User: The target is a Nudix hydrolase domain-containing protein from Actinomycetes.

Target sequence: MTGEPVARALLAAGVLFFDPEGRVLLVKPTYKDGWEVPGGHVLPGEAPTAAAVREVAEELGVPARLGPLLVVDWAPMGPEDRVLFLFDGGVPDREWRERLAPDGVEIAEAAFHPPARLDALLPARLARRVRAAVVARAAGRTDHLEHGAVAP

Starting minibinder: PTREERNEKFKAKLDKIHDDFKAEAEAVTPLEELKEVFSRVNVVFLEAIKLHAYLFAKSDNKALIKIVIIFARALEKIFEKLLKRINALS

In silico complex, binder last:
Amino acid sequence: MTGEPVARALLAAGVLFFDPEGRVLLVKPTYKDGWEVPGGHVLPGEAPTAAAVREVAEELGVPARLGPLLVVDWAPMGPEDRVLFLFDGGVPDREWRERLAPDGVEIAEAAFHPPARLDALLPARLARRVRAAVVARAAGRTDHLEHGAVAP
Amino acid sequence: PTREERNEKFKAKLDKIHDDFKAEAEAVTPLEELKEVFSRVNVVFLEAIKLHAYLFAKSDNKALIKIVIIFARALEKIFEKLLKRINALS
């Protein structure tokens, strides 16, 4: 038996890609309504940056050239603590955008959306997380979030 | 049976588990029973994540790997529903 309890968390990593107009790339899963950010769970022994690159390749068929971490978000789901990392994917060129190939199994669609549409397209916590990441990117910083809100 | 047939039989079992949990998440009313459903979904979710990690490391069965991770992600949608209902009743 372990003695004192210690916190443990599931890790997830995602990437925000932008177009030249500042729209954000979202994906539409096959298994639910609504949109999400490209990404997924971090595997054992895998760094969050490696997970982000792997998930983009698996989901969208394109490479990810990661910039800085934009936000880290402590965002539990019931009894499971979760920590999510969102990295800057930058503004990929036209060829990259034309090569986007949703895998059809996990991801039905990928498209760039204006930030004004986030609340209509995403669950509230995810919309807050993406908005905070856009703000952090513009400021050249990384922000700590809890439940998608900037923490003190 | 072929690998494809085995994968589809396994997927059907996972779909039934998911559909049963979805029905419980929508229909169960007492708060304590709803919390119990949430706990059971969480156990199954964690087992699915472990299985996905194992298959990713050890298996060449790409279709099965996708089946398992899609199942795990679909259970997360049920978490969102359950949490919303639990918070509303709390």
């Amino acid at each position: 038996m372990t003695g004192e309890p210690v916190a443990r968390a599931l890790l997830a990593a995602g990437v925000l890609f932008f177009d030249p107009e500042g729209r954000v790339l979202l994906v539409k899963p096959t298994y639910k309504d609504g949109w999400e950010v490209p990404g997924g769970h971090v595997l054992p022994g895998e760094a969050p940056t490696a997970a982000a690159v792997r998930e983009v390749a698996e989901e969208l068929g394109v490479p990810a050239r990661l910039g800085p971490l934009l936000v880290v978000d402590w965002a539990p789901m019931g009894p499971e603590d979760r920590v999510l990392f969102l990295f800057d994917g930058g503004v990929p060129d036209r060829e990259w955008r034309e090569r986007l190939a949703p895998d059809g199994v996990e991801i039905a669609e990928a498209a760039f959306h204006p930030p004004a549409r986030l609340d209509a397209l995403l669950p509230a916590r995810l919309a807050r997380r993406v908005r905070a990441a856009v703000v952090a990117r513009a400021a050249g910083r990384t922000d700590h979030l809890e439940h998608g809100a900037v923490a003190p | 049976p072929t690998r494809e047939e085995r994968n589809e039989k396994f997927k059907a079992k996972l779909d039934k588990i998911h559909d049963d949990f979805k029905a419980e998440a929508e229909a169960v009313t007492p708060l304590e029973e709803l919390k119990e459903v949430f706990s059971r979904v969480n156990v199954v979710f964690l087992e699915a994540i472990k299985l996905h990690a194992y298959l990713f490391a050890k298996s060449d069965n790409k279709a099965l790997i996708k089946i398992v991770i899609i199942f795990a992600r679909a259970l997360e949608k049920i978490f969102e529903k359950l949490l919303k209902r639990i918070n509303a009743l709390s």

All structures and outcomes here come from computation rather than measurement.

What happens with tyrosine in place of the binder's Glu80?

Model: The predicted effect is negative relative to the starting design, which remains the reference. Glu80, on helix 3, rests against the target's Met77. The mutant cannot be placed reliably on the target, so its contacts offer no explanation.

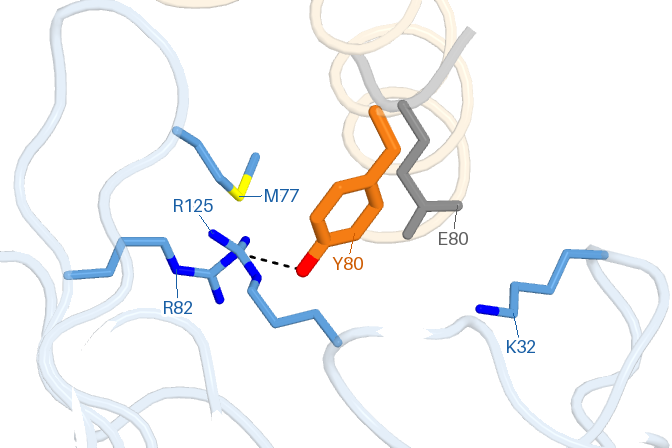
Tyrosine (orange) in place of Glu80 (gray), with the target's Lys32, Met77, Arg82 and Arg125 in blue. Throughout, dashed lines are the polar contacts of just the one model drawn; the description keeps to bonds found in a majority of the models.

User: What about lysine in place of Ile69, also on helix 3?

Model: This mutant is expected to be a much stronger binder and becomes the reference. Isoleucine only grazes the target's His41 and Glu106, whereas lysine forms salt bridges with its Glu55, Glu58 and Glu106. A positive charge in this acidic cluster appears to outweigh both the nearby like charge of target Arg54 and a lost bridge between binder Glu76 and target Arg82.

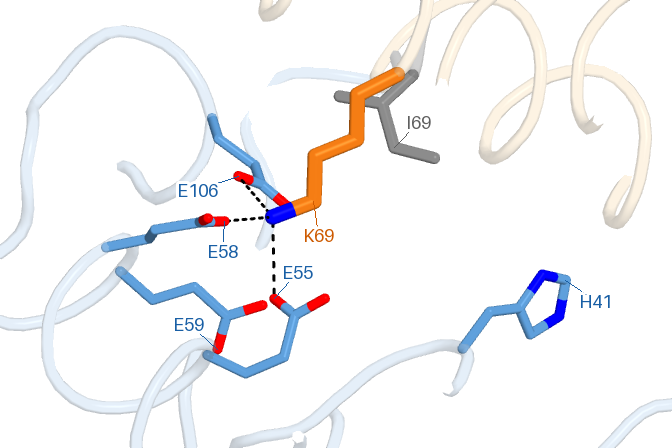
Lysine in place of Ile69, with the target's His41, Glu55, Glu58, Glu59 and Glu106.

User: And glutamine in place of Phe38, on helix 2?

Model: It is predicted to be neutral, so the reference stands. Phenylalanine lies against Gly78 and Pro79 in a target loop, while glutamine makes no lasting contact. That packing may be dispensable, or offset by changes such as the return of binder Glu76's bridge to target Arg82.

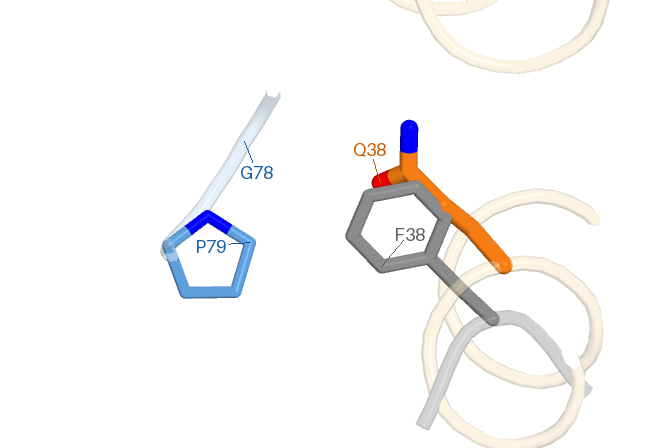
Glutamine in place of Phe38, with the target's Gly78 and Pro79.

User: How does leucine in place of Ile49 fare together with tyrosine in place of Ala74?

Model: The pair is predicted to be deleterious and is not kept. On helix 2, leucine retains isoleucine's contact with target His41 and adds target Leu10. On helix 3, tyrosine only brushes target Tyr31, as alanine does. Contacts also shift around the target's Gly78 and Pro79, and this mutant alone cannot show which substitution is responsible.

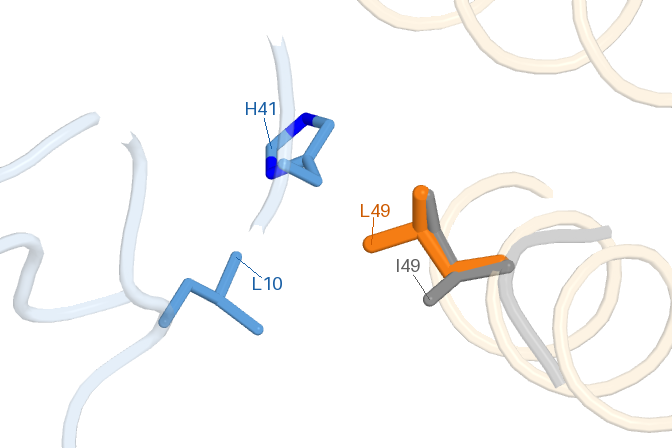
Leucine in place of Ile49, with the target's Leu10 and His41.

User: What does leucine in place of Phe56 do?

Model: Its predicted effect is negative, so Phe56 stays. This helix 2 residue sits against the target's Leu43 and Arg54, and leucine reaches only Leu43. Binder Arg73 also trades its bridge to target Glu55 for one to Glu36. A flat ring may fit this patch better than a branched side chain.

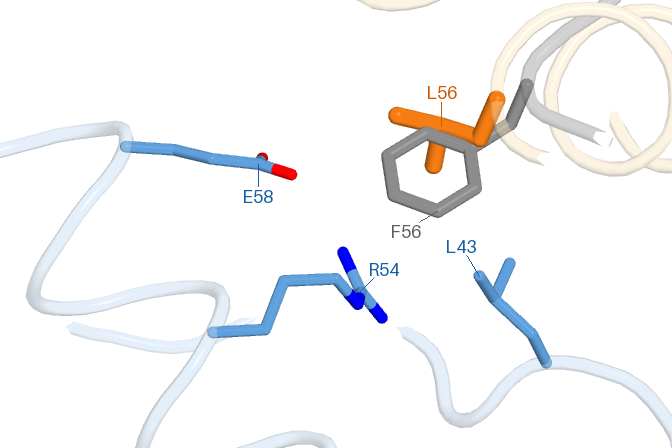
Leucine in place of Phe56, with the target's Leu43, Arg54 and Glu58.

User: And tryptophan in place of Arg73, on helix 3?

Model: The mutant is expected to be a weaker binder and is set aside. Arginine bridges to the target's Glu55, Glu59 and Glu106, lies against its Tyr31, and hydrogen bonds to that tyrosine and the Gly39 backbone. Tryptophan simply leans on Tyr31 and Glu106. The likely cost is giving up a polar network without making any polar contact of its own.

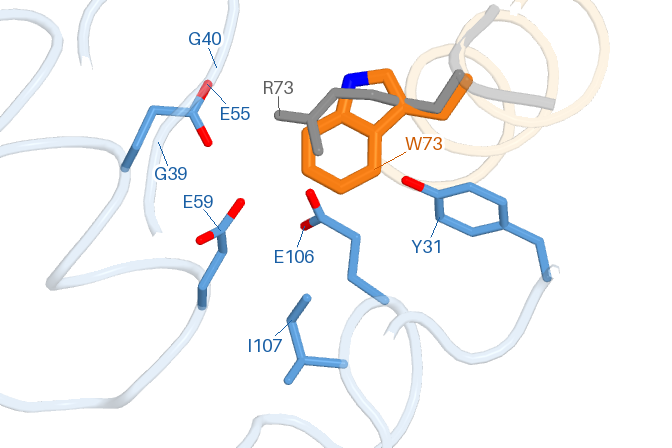
Tryptophan in place of Arg73, with the target's Tyr31, Gly39, Glu55, Glu59 and Glu106.

User: What about tyrosine in place of Arg73?

Model: This is predicted to be neutral, and the reference keeps arginine. Tyrosine also gives up the salt bridges, but it fits against the target's Tyr31 and His41 and hydrogen bonds to the His41 backbone. The shifts elsewhere match those with tryptophan, which suggests that the His41 contacts provide the compensation.

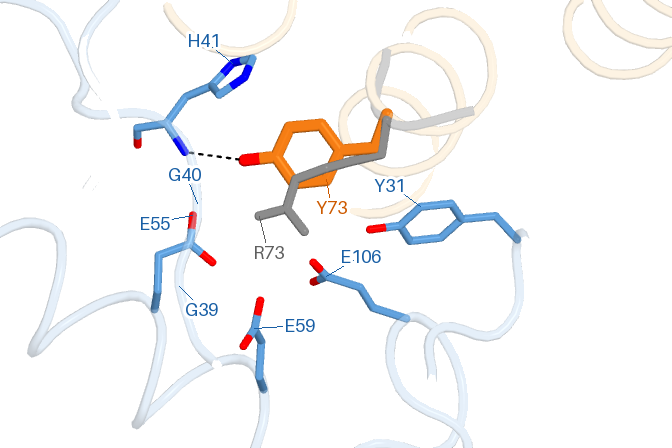
Tyrosine in place of Arg73, with the target's Tyr31, His41, Glu55, Glu59 and Glu106.

User: What follows from tyrosine in place of Lys69 plus lysine in place of Ile70?

Model: The predicted effect is strongly negative, and neither is kept. In the reference, Lys69 pairs with the acidic cluster, while Ile70 nestles against the target's Tyr31, Val105 and Glu106. No dependable arrangement emerges for the mutant. Removing the charge at 69 and adding one at a nonpolar contact could both hurt, but their effects cannot be separated.

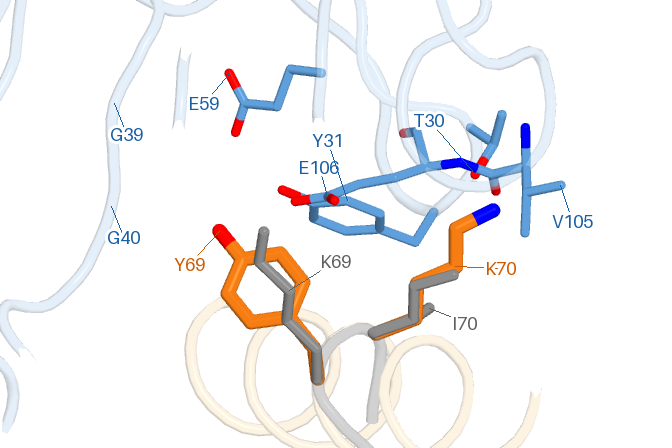
Tyrosine in place of Lys69 and lysine in place of Ile70, overlaid on the reference's pose, with the target's Tyr31, Glu59, Val105 and Glu106.

User: On helix 2, what about lysine in place of Leu46 and methionine in place of Ala53?

Model: Together they are predicted to be highly deleterious, leaving the reference unchanged. Leu46 ordinarily touches target Glu80, and Ala53 meets target Pro44. Methionine might be too large for alanine's space, or lysine a poor stand-in for leucine's packing, but the mutant's position on the target is too uncertain to tell.

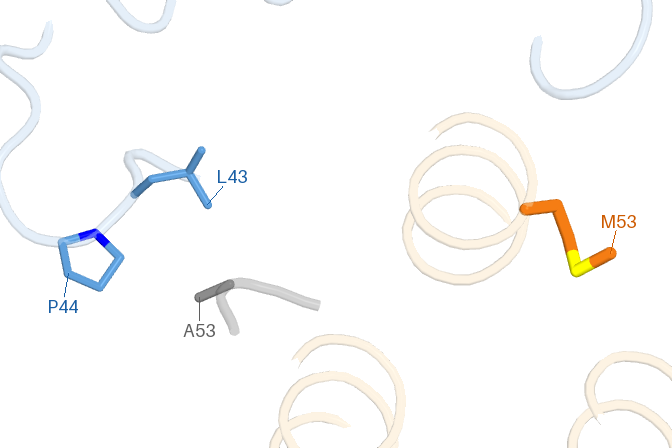
Methionine in place of Ala53, overlaid on the reference's pose, with the target's Leu43 and Pro44.

User: And aspartate in place of Phe45 with methionine in place of Lys77?

Model: A much weaker binder is expected, so both are dropped. Phe45, on helix 2, covers the target's Leu10, His41 and Met77, and Lys77, on helix 3, touches its Lys32. The mutant yields no trustworthy complex. A short, charged side chain on that largely nonpolar patch is a plausible cause, though it is not tested alone.

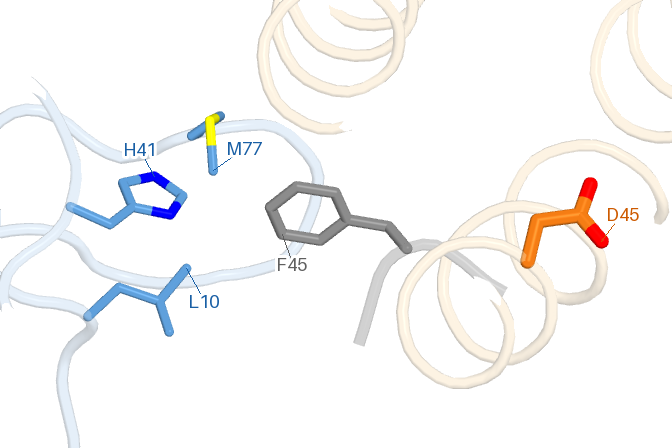
Aspartate in place of Phe45, overlaid on the reference's pose, with the target's Leu10, His41 and Met77.

User: On helix 3, how about glutamate in place of Lys66 and tryptophan in place of Glu76?

Model: The pair has a large negative predicted effect and is not carried forward. Lys66 bridges to the target's Asp103 and Glu106, while Glu76 hydrogen bonds to its His41 and touches Met77. The mutant's placement is unresolved, so charge repulsion at 66 and crowding at 76 are only possibilities.

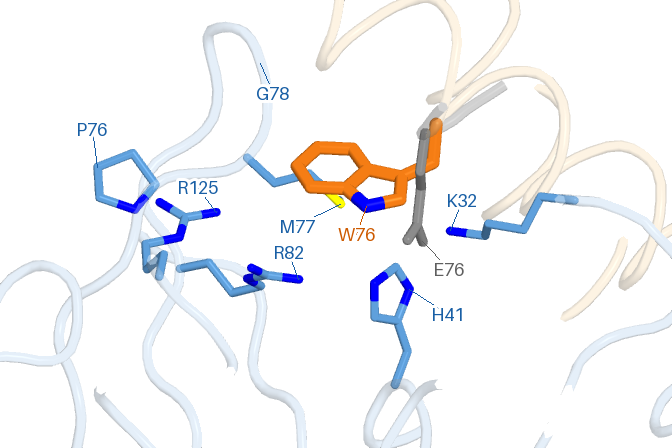
Tryptophan in place of Glu76, overlaid on the reference's pose, with the target's His41, Met77 and Arg82.

User: What happens with histidine in place of Phe56?

Model: The predicted effect is negligible, and phenylalanine stays. Like leucine, histidine keeps the contact with target Leu43 and loses target Arg54, so that loss alone cannot explain leucine's result. Histidine and phenylalanine share a flat aromatic ring, which may be what matters.

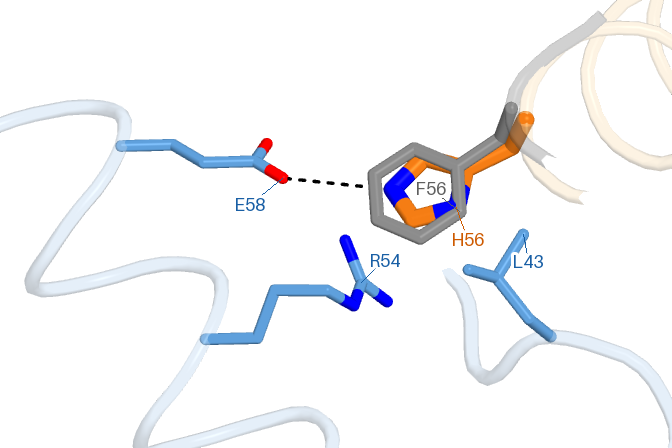
Histidine in place of Phe56, with the target's Leu43, Arg54 and Glu58.

User: And aspartate in place of Arg73?

Model: It is predicted to be deleterious, so arginine remains. Aspartate still touches target Tyr31, but loses arginine's hydrogen bonds and salt bridges and brings a negative charge near target Glu106. Unlike tyrosine, it seems to offer nothing in return.

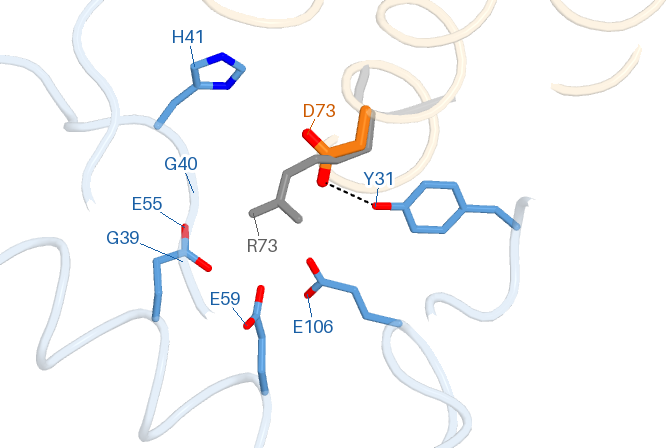
Aspartate in place of Arg73, with the target's Tyr31, Glu55, Glu59 and Glu106.

User: What about tyrosine in place of Lys66 with methionine in place of Glu76?

Model: This mutant is expected to be a far weaker binder, and the reference holds. Tyrosine merely skims the target's Glu58, Asp103 and Glu106, without lysine's salt bridges or its contact with target Val105. Methionine still meets target Met77 but lacks the hydrogen bond to His41. The lost polar contacts probably account for the drop, although each position's share is unknown.

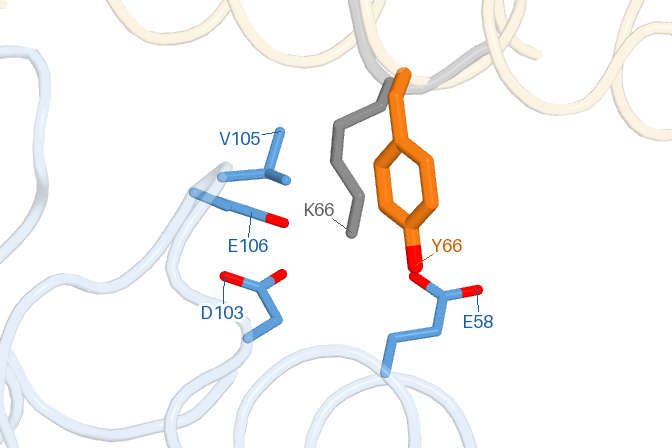
Tyrosine in place of Lys66, with the target's Glu58, Asp103, Val105 and Glu106.

User: How does leucine in place of Ile49 fare with aspartate in place of Leu83?

Model: The predicted effect is positive, and both enter the reference. Leucine again adds target Leu10 to its His41 contact, and binder Glu76 regains its bridge to target Arg82. Position 83, on helix 3, has no persistent contact before or after. The contrast with the earlier Leu49 mutant suggests that Tyr74 hurts, Asp83 helps, or both, so leucine cannot be credited alone.

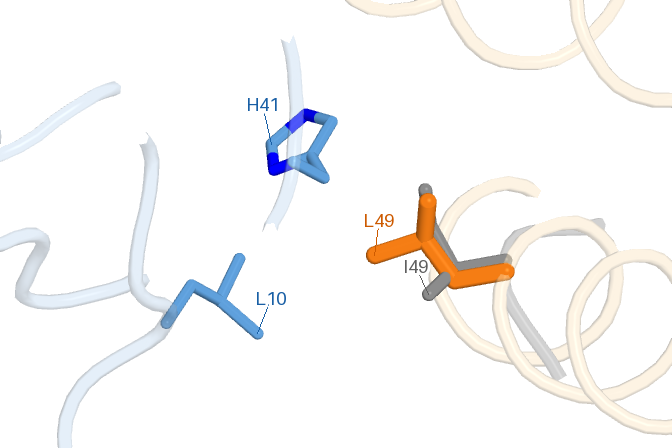
Leucine in place of Ile49, with the target's Leu10 and His41.

User: And aspartate in place of Lys77 with glutamate in place of Lys84, both on helix 3?

Model: They are predicted to be beneficial, making this mutant the reference. Lys77 bridges to target Glu36 but sits beside the like charge of target Lys32, with which aspartate instead forms a salt bridge. Glu84 just brushes target Pro123, where lysine has no stable contact, and binder Glu80 gains a bridge to target Arg82. Turning repulsion into attraction at 77 is a plausible explanation, though neither substitution is isolated.

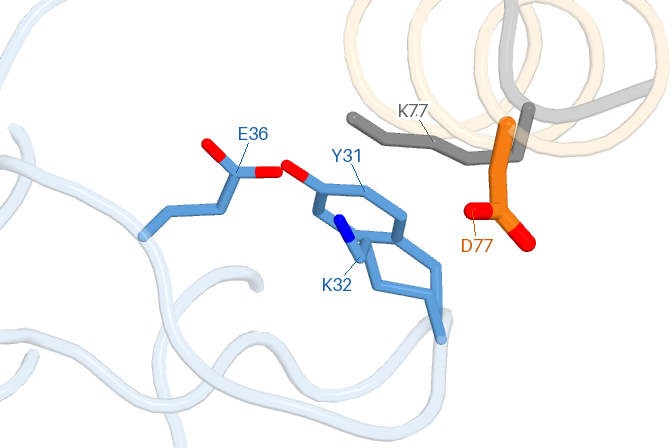
Aspartate in place of Lys77, with the target's Tyr31, Lys32 and Glu36.

User: Which design ranks highest, and what does this target want from a binder?

Model: That last mutant, carrying Leu49, Lys69, Asp77, Asp83 and Glu84, ranks highest. Its interface is modelled with confidence, and it is expected to be a much stronger binder than the start.

Final sequence: PTREERNEKFKAKLDKIHDDFKAEAEAVTPLEELKEVFSRVNVVFLEALKLHAYLFAKSDNKALIKIVKIFARALEDIFEKLDERINALS

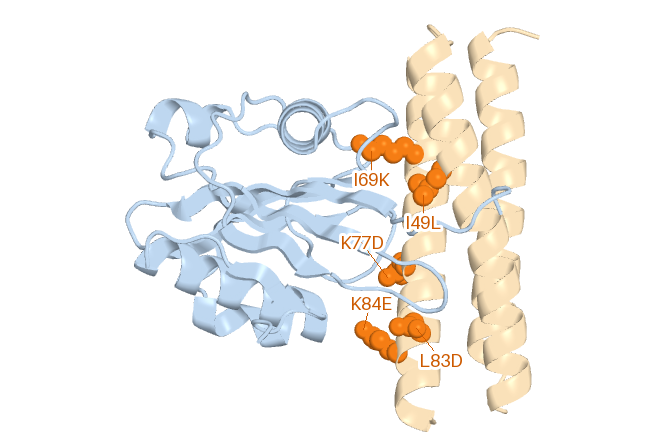
The final complex, with the target in pale blue, the binder in pale orange and side chains that differ from the start as orange spheres.

The predictions favor positive charges on helix 3 facing the target's Glu55, Glu58, Glu59, Asp103 and Glu106. The binder's Lys69 has the clearest support, alongside Lys66 and Arg73, although a hydrogen-bonding tyrosine is tolerated at 73. Further along that helix they favor acidic residues, with Glu76, Asp77 and Glu80 engaging the target's His41, Lys32 and Arg82.

For packing, they favor an aromatic ring at binder position 56, against target Leu43. With evidence only from paired substitutions, they also favor nonpolar residues at 45, 46 and 49 around target Leu10, a small one at 53 beside target Pro44, and isoleucine at 70 against target Tyr31 and Val105.

They disfavor tryptophan or aspartate at 73, leucine at 56 and tyrosine at 80. The largest predicted losses come from pairs that remove the binder's Lys66 or Lys69, or put a charge at its nonpolar positions 45, 46 or 70.